# Mutating a minibinder against a MalT-like TPR protein

A tyrosine, able both to pack with its ring and to hydrogen-bond with its hydroxyl, sits on one of the helices that form the binding site studied here. The target was a MalT-like TPR region domain-containing protein from Eubacteriales, and its partner was a 63-residue minibinder.

Target sequence: MIHGMEVDYYKKLFQTIGNIIELIEKDDIPKYLLFLENAFPYMDNYNYHKGMNGIIQELKCLLKTKSIGNDSDRALLLDFQATLETKPEKAIKLEKDALAQIETITVDNARLVSNLHANLGGLYRMNGHPDLAREHMEKSISLLDQFNLLHINDSIPQIANYAMFLTEQQKPERGISELQKLSGIIKEYHSDHCLDYAKVQETLGTIYLMTAKSSASQNTF

Starting binder: MRRRGLEDWFNDDDPDDEFEEFLEMIKDIIDFLKENFKDSPEINELIDELEEIYDEFKELKRR

In silico complex, binder last:
């Protein structure tokens, strides 16, 4: 019952988003890309992949024919393509190509560059390259710190993923430390009564449980 | 702004978390459209549709 009702509202939502996309004036590429940057993660999370592929093909044409995209616009398009890519090696290449578009890291693009590194870190983690995964995850967080952006919502999944990665690498104390730091950031800039704060506490509990299970397994020889 | 990468911790099976995430998503989109597209009557009409979806979904709180 609840799932059936949710499907109907998801359908209405993404149909309305599709209508908005049709109405947005494509000559204002920066506003169009800003909208897509806010909407694409949700479209992907709820499996609106057919619409996303259509949008990506339109963007390719727009950037080629109008010659109006800057390096960040081209990087963002490559990142969108990487998001839909099912083969990890191809997704890694697309994210590296996206980073290559950025000539200089500035206050205006630090958020984007941080997210590109976070995505590479996740891809390398999944593709069995832990040293590269660590390098990029740490770079992403370092950029947010350097540009005083640790308070933005993007930091939450980046730091949480890094903490879980550290636990996989048998460094649970450091993972716990990063989550405790994240808890403080959320409490200071958001709330200790919000969903994200609760998820950080849940993640801390998960790490303690994983550590306890590992210790029990070792005790059996 | 959330990045879909390898963020498995946001995709747990808790229905209350999914419900709140969906509400937050709709509100973020609405707020963005109001700030950046407020001068378009056609888009404002679609914002009203999104607000209706938000209100209806919020009223579906399980009891």
């Amino acid at each position: 019952m609840i799932h059936g009702m949710e499907v109907d509202y998801y359908k209405k939502l993404f149909q309305t988003i599709g209508n908005i996309i049709e109405l947005i004036e494509k000559d204002d590429i920066p506003k169009y890309l800003l909208f897509l940057e806010n909407a694409f993660p949700y479209m992907d999370n709820y499996n609106y992949h057919k619409g996303m592929n259509g949008i990506i093909q339109e963007l390719k044409c727009l950037l080629k024919t109008k010659s109006i995209g800057n390096d960040s616009d081209r990087a963002l398009l490559l990142d969108f393509q990487a998001t839909l890519e099912t083969k990890p090696e191809k997704a890694i290449k697309l994210e590296k190509d996206a980073l290559a578009q950025i000539e200089t890291i500035t206050v205006d693009n630090a958020r984007l560059v941080s997210n590109l590194h976070a995505n590479l870190g996740g891809l390398y983690r999944m593709n069995g390259h832990p040293d590269l995964a660590r390098e990029h995850m740490e770079k992403s967080i370092s950029l947010l710190d350097q540009f005083n952006l640790l308070h933005i919502n993007d930091s939450i999944p980046q730091i949480a993923n890094y903490a879980m990665f550290l636990t996989e690498q048998q460094k649970p104390e450091r993972g716990i430390s990063e989550l405790q730091k994240l808890s403080g950031i959320i409490k200071e800039y958001h709330s200790d009564h919000c969903l994200d704060y609760a998820k950080v506490q849940e993640t801390l509990g998960t790490i303690y449980l994983m550590t306890a299970k590992s210790s029990a397994s070792q005790n059996t020889f | 702004m959330r990045r879909r990468g390898l963020e498995d911790w946001f995709n747990d099976d808790d229905p209350d978390d999914e419900f709140e995430e969906f509400l937050e998503m709709i509100k973020d989109i609405i707020d963005f459209l109001k700030e950046n597209f407020k001068d378009s009557p056609e888009i404002n009409e679609l914002i009203d549709e999104l607000e209706e979806i938000y209100d209806e979904f919020k009223e579906l709180k399980r009891r």

That tyrosine is target Tyr42, part of a largely helical site that mixes nonpolar, polar and charged side chains. The binder, an N-terminal loop followed by two helices, initially could not be placed reliably on the target. All structures and binding effects here came from calculation rather than experiment. A script chose the mutations, and each variant was built on the running best and compared with it. Mutations always refer to the binder.

Variant 1. p.Arg4Ser + p.Glu7Phe + p.Trp9Val + p.Glu56Ile left computed binding about unchanged. Three mutations lay in the N-terminal loop and one in the second helix. Removing three charges did not give the binder a dependable position, so there were no contacts to interpret, and the starting design remained the running best.

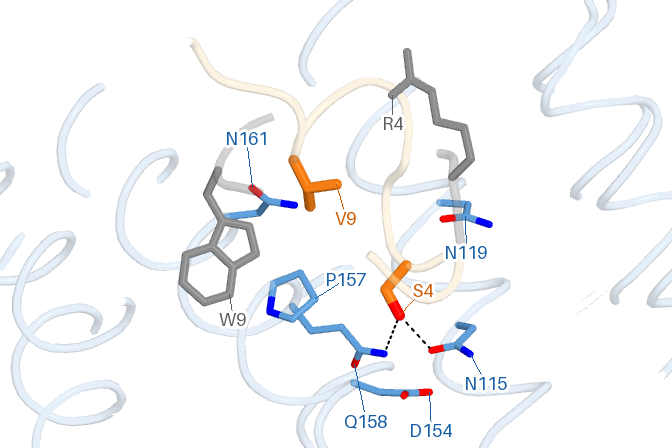
Binder p.Trp9Val and p.Arg4Ser, with the old binder overlaid on the new pose, old side chains in gray, new ones in orange and target residues including Asn115, Asn119 and Asn161 in blue. Throughout, dashed lines are the polar contacts of just the one model drawn; the text counts only contacts that most of the models share.

Variant 2. p.Phe22Leu + p.Glu56Asp + p.Leu60Tyr ranked about level with the start and was set aside. The first helix lost a ring, while the second gained one and had an acid shortened. The binding mode stayed uncertain.

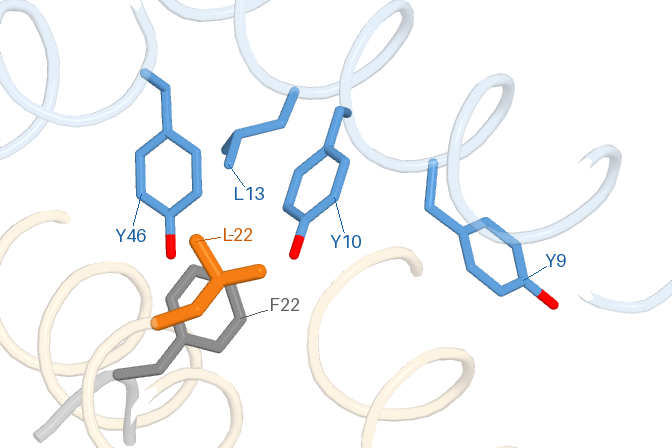
Binder p.Phe22Leu with target Tyr9, Tyr10, Leu13 and Tyr46.

Variant 3. p.Trp9Phe + p.Glu52Asp brought no appreciable predicted change and was dropped. These conservative swaps kept an aromatic in the loop and an acid in the second helix, and the binder still had no settled place.

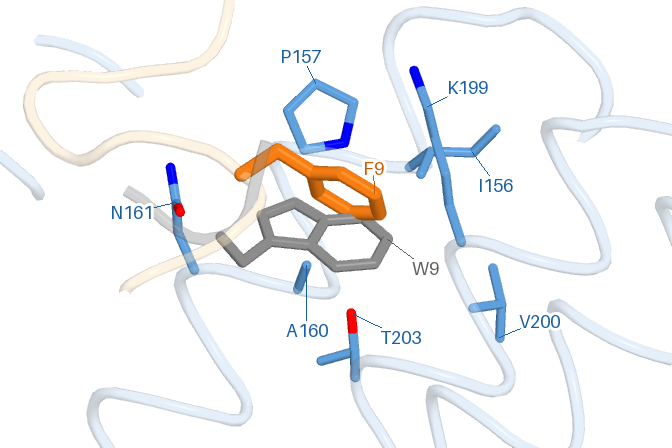
Binder p.Trp9Phe with target Ile156, Ala160, Lys199 and Val200.

Variant 4. With p.Arg4Ser + p.Glu7Ile + p.Asp17Gly + p.Phe22Ala, computed binding stayed much the same. Two loop charges disappeared and two first-helix side chains were cut back, without a trustworthy interface emerging. The starting design was retained.

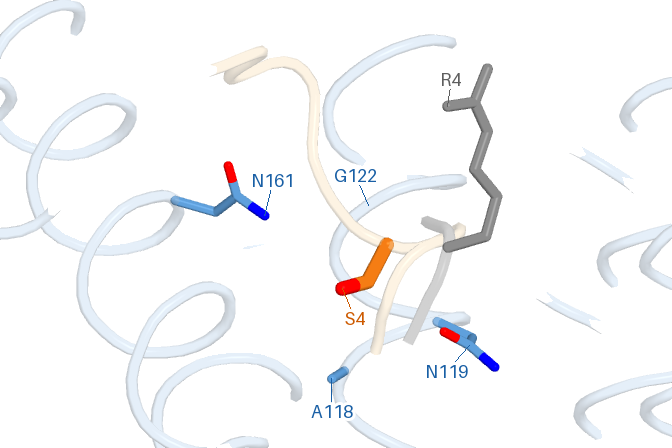
Binder p.Arg4Ser, old binder overlaid on the new pose, with target Ala118, Asn119, Gly122 and Asn161.

Variant 5. p.Arg4Glu + p.Leu6Glu was predicted to bind about as well as the start and was not kept. The loop became considerably more acidic, but the arrangement of the two proteins remained unresolved.

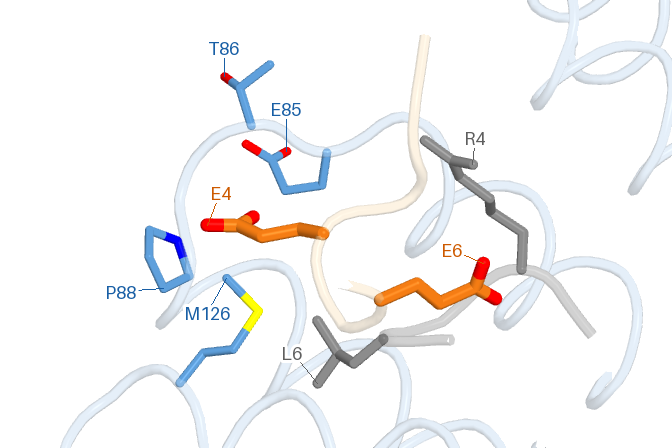
Binder p.Arg4Glu and p.Leu6Glu, old binder overlaid on the new pose, with target Glu85, Thr86 and Met126.

Variant 6. p.Glu18Gln + p.Phe22Asn made essentially no difference to the ranking. Neutral amides replaced an acid and a ring in the first helix. No contacts could be assigned with confidence, and the running best stood.

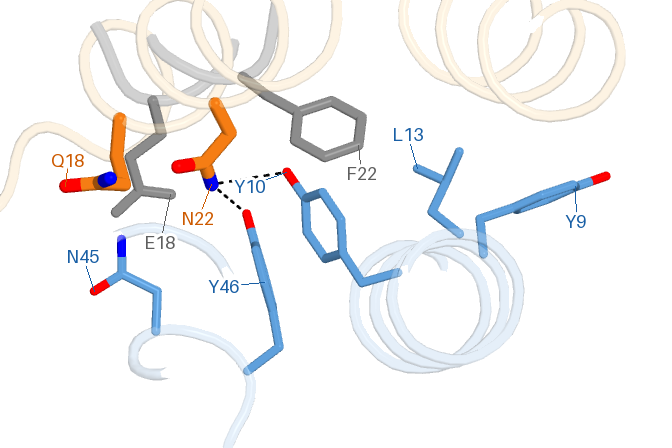
Binder p.Phe22Asn and p.Glu18Gln with target Tyr10, Leu13, Asn45 and Tyr46.

Variant 7. p.Phe10Tyr + p.Phe22Ala gave neither a predicted gain nor a loss, and was discarded. Adding a hydroxyl to the loop and trimming the first helix left the placement in doubt.

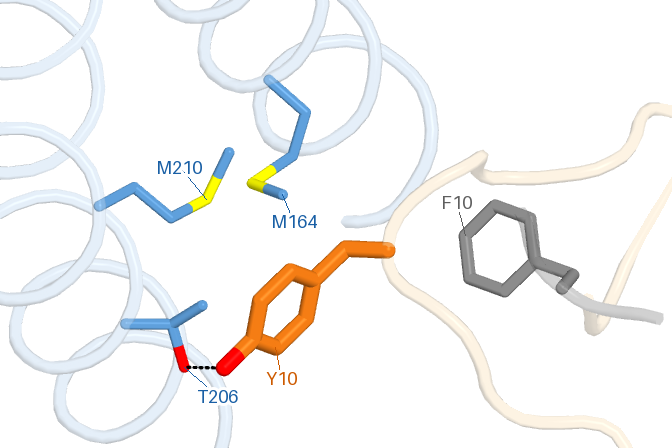
Binder p.Phe10Tyr, old binder overlaid on the new pose, with target Met164, Thr206 and Met210.

Variant 8. p.Phe22Ala + p.Met25Phe + p.Asp28Arg produced a large predicted gain and became the running best. The first helix, which carried all three mutations, now had a defined position. Binder Phe25 nestled against target Leu13, Ile17, Ala39 and Tyr42, binder Ala22 met target Tyr10, and binder Arg28 grazed target Asn38 and Tyr42. A rigid ring plausibly suited that nonpolar patch better than flexible methionine, although no mutation was isolated. Alanine at position 22 had not been enough in variants 4 and 7.

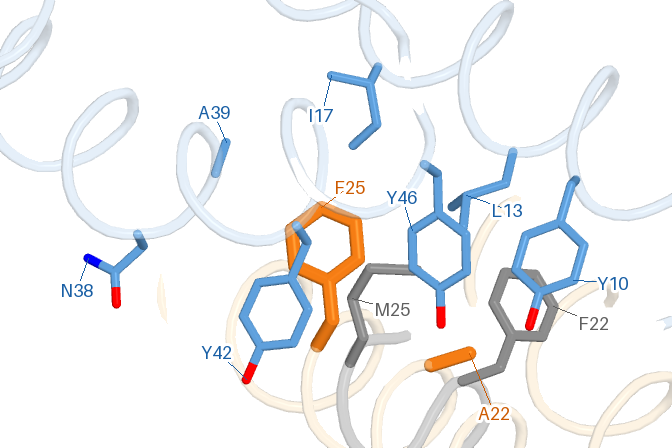
Binder p.Met25Phe and p.Phe22Ala with target Tyr10, Leu13, Ile17, Ala39 and Tyr42.

Variant 9. p.Leu6Ile + p.Trp9Met + p.Phe32His + p.Ile53Met ranked lower and was rejected. In the binder loop, Trp9 had rested on target Ile156, Ala160 and Lys199, whereas methionine only brushed that lysine, and position 6 lost its faint contact with target Asn161. Binder His32 still met target Leu34 and Phe35, but offered them a more polar ring. Binder Met53 added packing and a backbone hydrogen bond to target Tyr9, while binder Glu56 ceased packing there. The combined losses may have outweighed the additions.

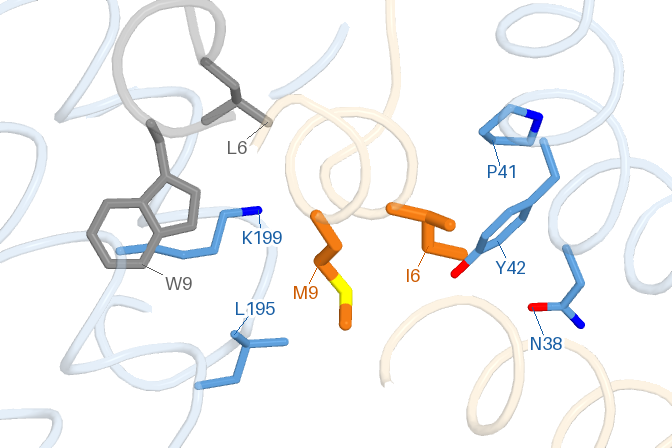
Binder p.Trp9Met and p.Leu6Ile, old binder overlaid on the new pose, with target Pro41, Tyr42, Leu195 and Lys199.

Variant 10. With p.Phe37Leu + p.Leu50Ile, computed binding went down sharply, so variant 8 stayed the running best. Binder Phe37, between the helices, had lain against target Ile24 and Lys31, and binder Leu50, in the second helix, against target Thr16 and Ile20. Afterwards the binder could no longer be placed reliably. Both replacements were hydrophobic, which suggests that shape mattered: leucine lacks the flat ring, and isoleucine branches closer to the backbone. Either or both could have been responsible.

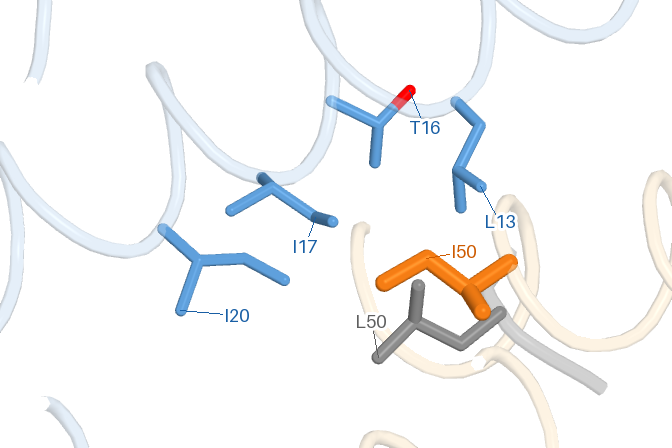
Binder p.Leu50Ile with target Leu13, Thr16, Ile17 and Ile20.

Variant 11. p.Phe10Trp + p.Ile29Thr was predicted to bind more tightly and was carried forward. Binder Phe10 had only skimmed target Lys199, but tryptophan at this loop position packed against target Ala160, Lys199 and Val200. In the first helix, binder Thr29 kept target Phe35 while giving up target Ile17 and Asn38. Elsewhere, binder Gly5 gained a backbone hydrogen bond to target Arg125. The broader indole may have helped seat the loop, but its effect was not separated from the threonine's.

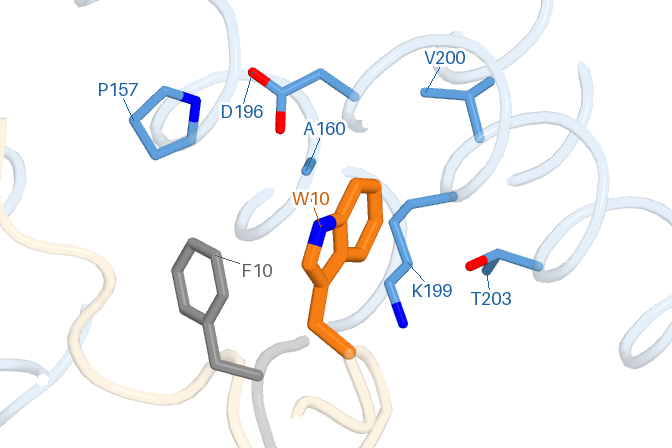
Binder p.Phe10Trp with target Ala160, Asp196, Lys199 and Val200.

Variant 12. p.Trp9Pro + p.Glu24Leu ranked higher and took over as the running best. Binder Glu24, in the first helix, had scarcely reached target Leu195, whereas leucine packed against it and target Asp196. Removing an acid near that aspartate while adding nonpolar surface could have helped. Binder Pro9 touched target Met164 more lightly than tryptophan had, though it may have stiffened the loop. The predicted gain came despite reduced packing by binder Leu6 and Trp10, and despite binder Asp17 and Glu20 approaching the like-charged target Glu202.

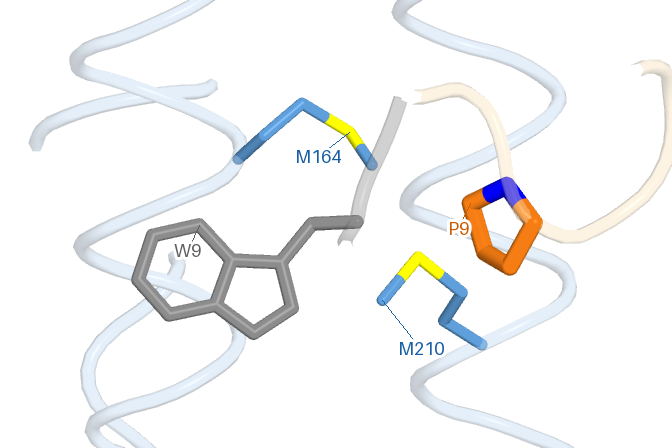
Binder p.Trp9Pro, old binder overlaid on the new pose, with target Met164 and Met210.

Variant 13. p.Asp8Pro + p.Glu18Gln + p.Glu21Leu + p.Glu56Ile sent computed binding up, and all four mutations were kept. In the first helix, binder Gln18 preserved a backbone hydrogen bond to target Tyr46, added packing there and hydrogen-bonded to target Asn45. Binder position 21 traded a salt bridge with target Lys199 for packing against target Tyr42, Asn45 and Tyr46. Binder Ile56 stayed on target Tyr9 without the former salt bridge to target Lys12, and binder Pro8 made a new, glancing contact with target Pro157. Neutral side chains may have suited the tyrosine-rich surface better than acids. However, the binder also shifted, easing the like-charge approaches to target Glu202 and gaining loop contacts, so the credit could not be divided.

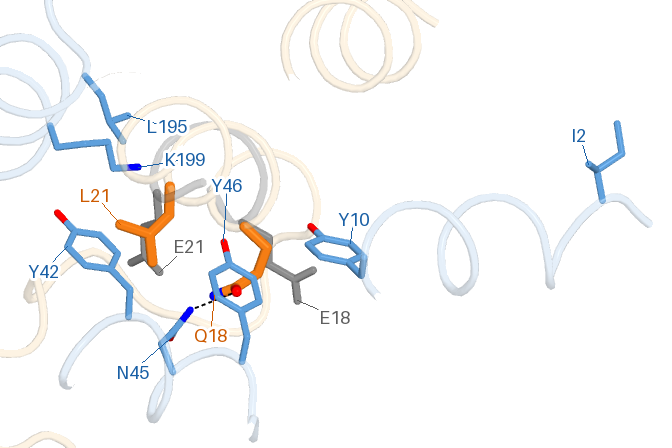
Binder p.Glu18Gln and p.Glu21Leu with target Tyr42, Asn45, Tyr46 and Lys199.

Variant 14. p.Phe19Tyr + p.Phe25Leu + p.Leu46Gln was predicted to bind far more weakly and was abandoned. Binder Leu25 reached target Phe14, Ile17, Ala39 and Tyr42, just as phenylalanine had, but perhaps filled the space less fully. Binder Tyr19 gained a hydrogen bond to target Glu6 and lost packing with target Tyr10. In the second helix, binder Gln46 hydrogen-bonded to target Asn19 but put a polar side chain beside target Ile20. Such bonds may not repay the cost of stripping water from polar groups, though the contacts alone did not explain so large a drop.

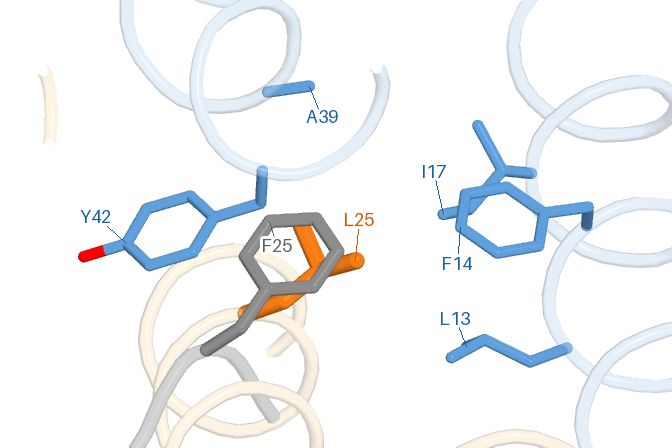
Binder p.Phe25Leu with target Leu13, Phe14, Ile17, Ala39 and Tyr42.

Variant 15. p.Phe25Leu + p.Asn36Tyr gave a large predicted loss and was not adopted. This time binder Leu25 lost touch with target Phe14, while binder Tyr36, late in the first helix, kept target Lys31 and added target Leu34. Binder Thr29 and Phe37 also shed contacts. The same leucine appeared in two steep declines, which pointed to the missing ring, although it was never tested alone.

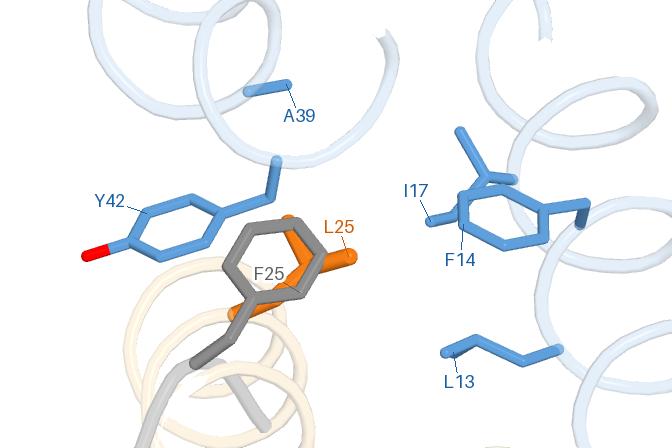
Binder p.Phe25Leu shown among target Leu13, Phe14, Ile17, Ala39 and Tyr42.

Variant 13 was the best overall, combining its own mutations with those of variants 8, 11 and 12. It ranked far higher than the start, and its interface was predicted with confidence.

Final binder: MRRRGLEPPWNDDDPDDQFELALLFIKRTIDFLKENFKDSPEINELIDELEEIYDIFKELKRR

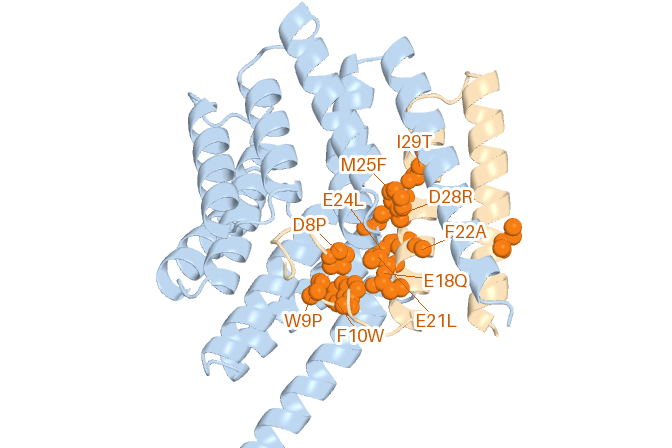
The whole final complex, with the target in pale blue, the binder in pale orange and side chains that differ from the start as orange spheres.

On the binder's first helix, the predictions favored phenylalanine at position 25, against target Phe14, Ile17, Ala39 and Tyr42. They favored it in the company of a small residue at 22, and of a neutral amide at 18 and leucine at 21 facing target Asn45 and Tyr46. In the final model, binder Arg28 hydrogen-bonded to target Tyr42 and formed a salt bridge with target Asp196. In the loop, a large aromatic at binder position 10 covered target Ala160, Lys199 and Val200. Binder Phe32, Phe37, Leu46 and Leu50 supplied further nonpolar packing on the target's helices.

The predictions disfavored combinations that replaced the binder's rings at 25 or 37 with leucine, moved the branch point at 50, or made 32 or 46 more polar. Because mutations always came in groups, these preferences remain inferences. Overall, the modelled interface favored well-fitted nonpolar side chains, and extra hydrogen bonds or salt bridges did not reliably raise computed binding.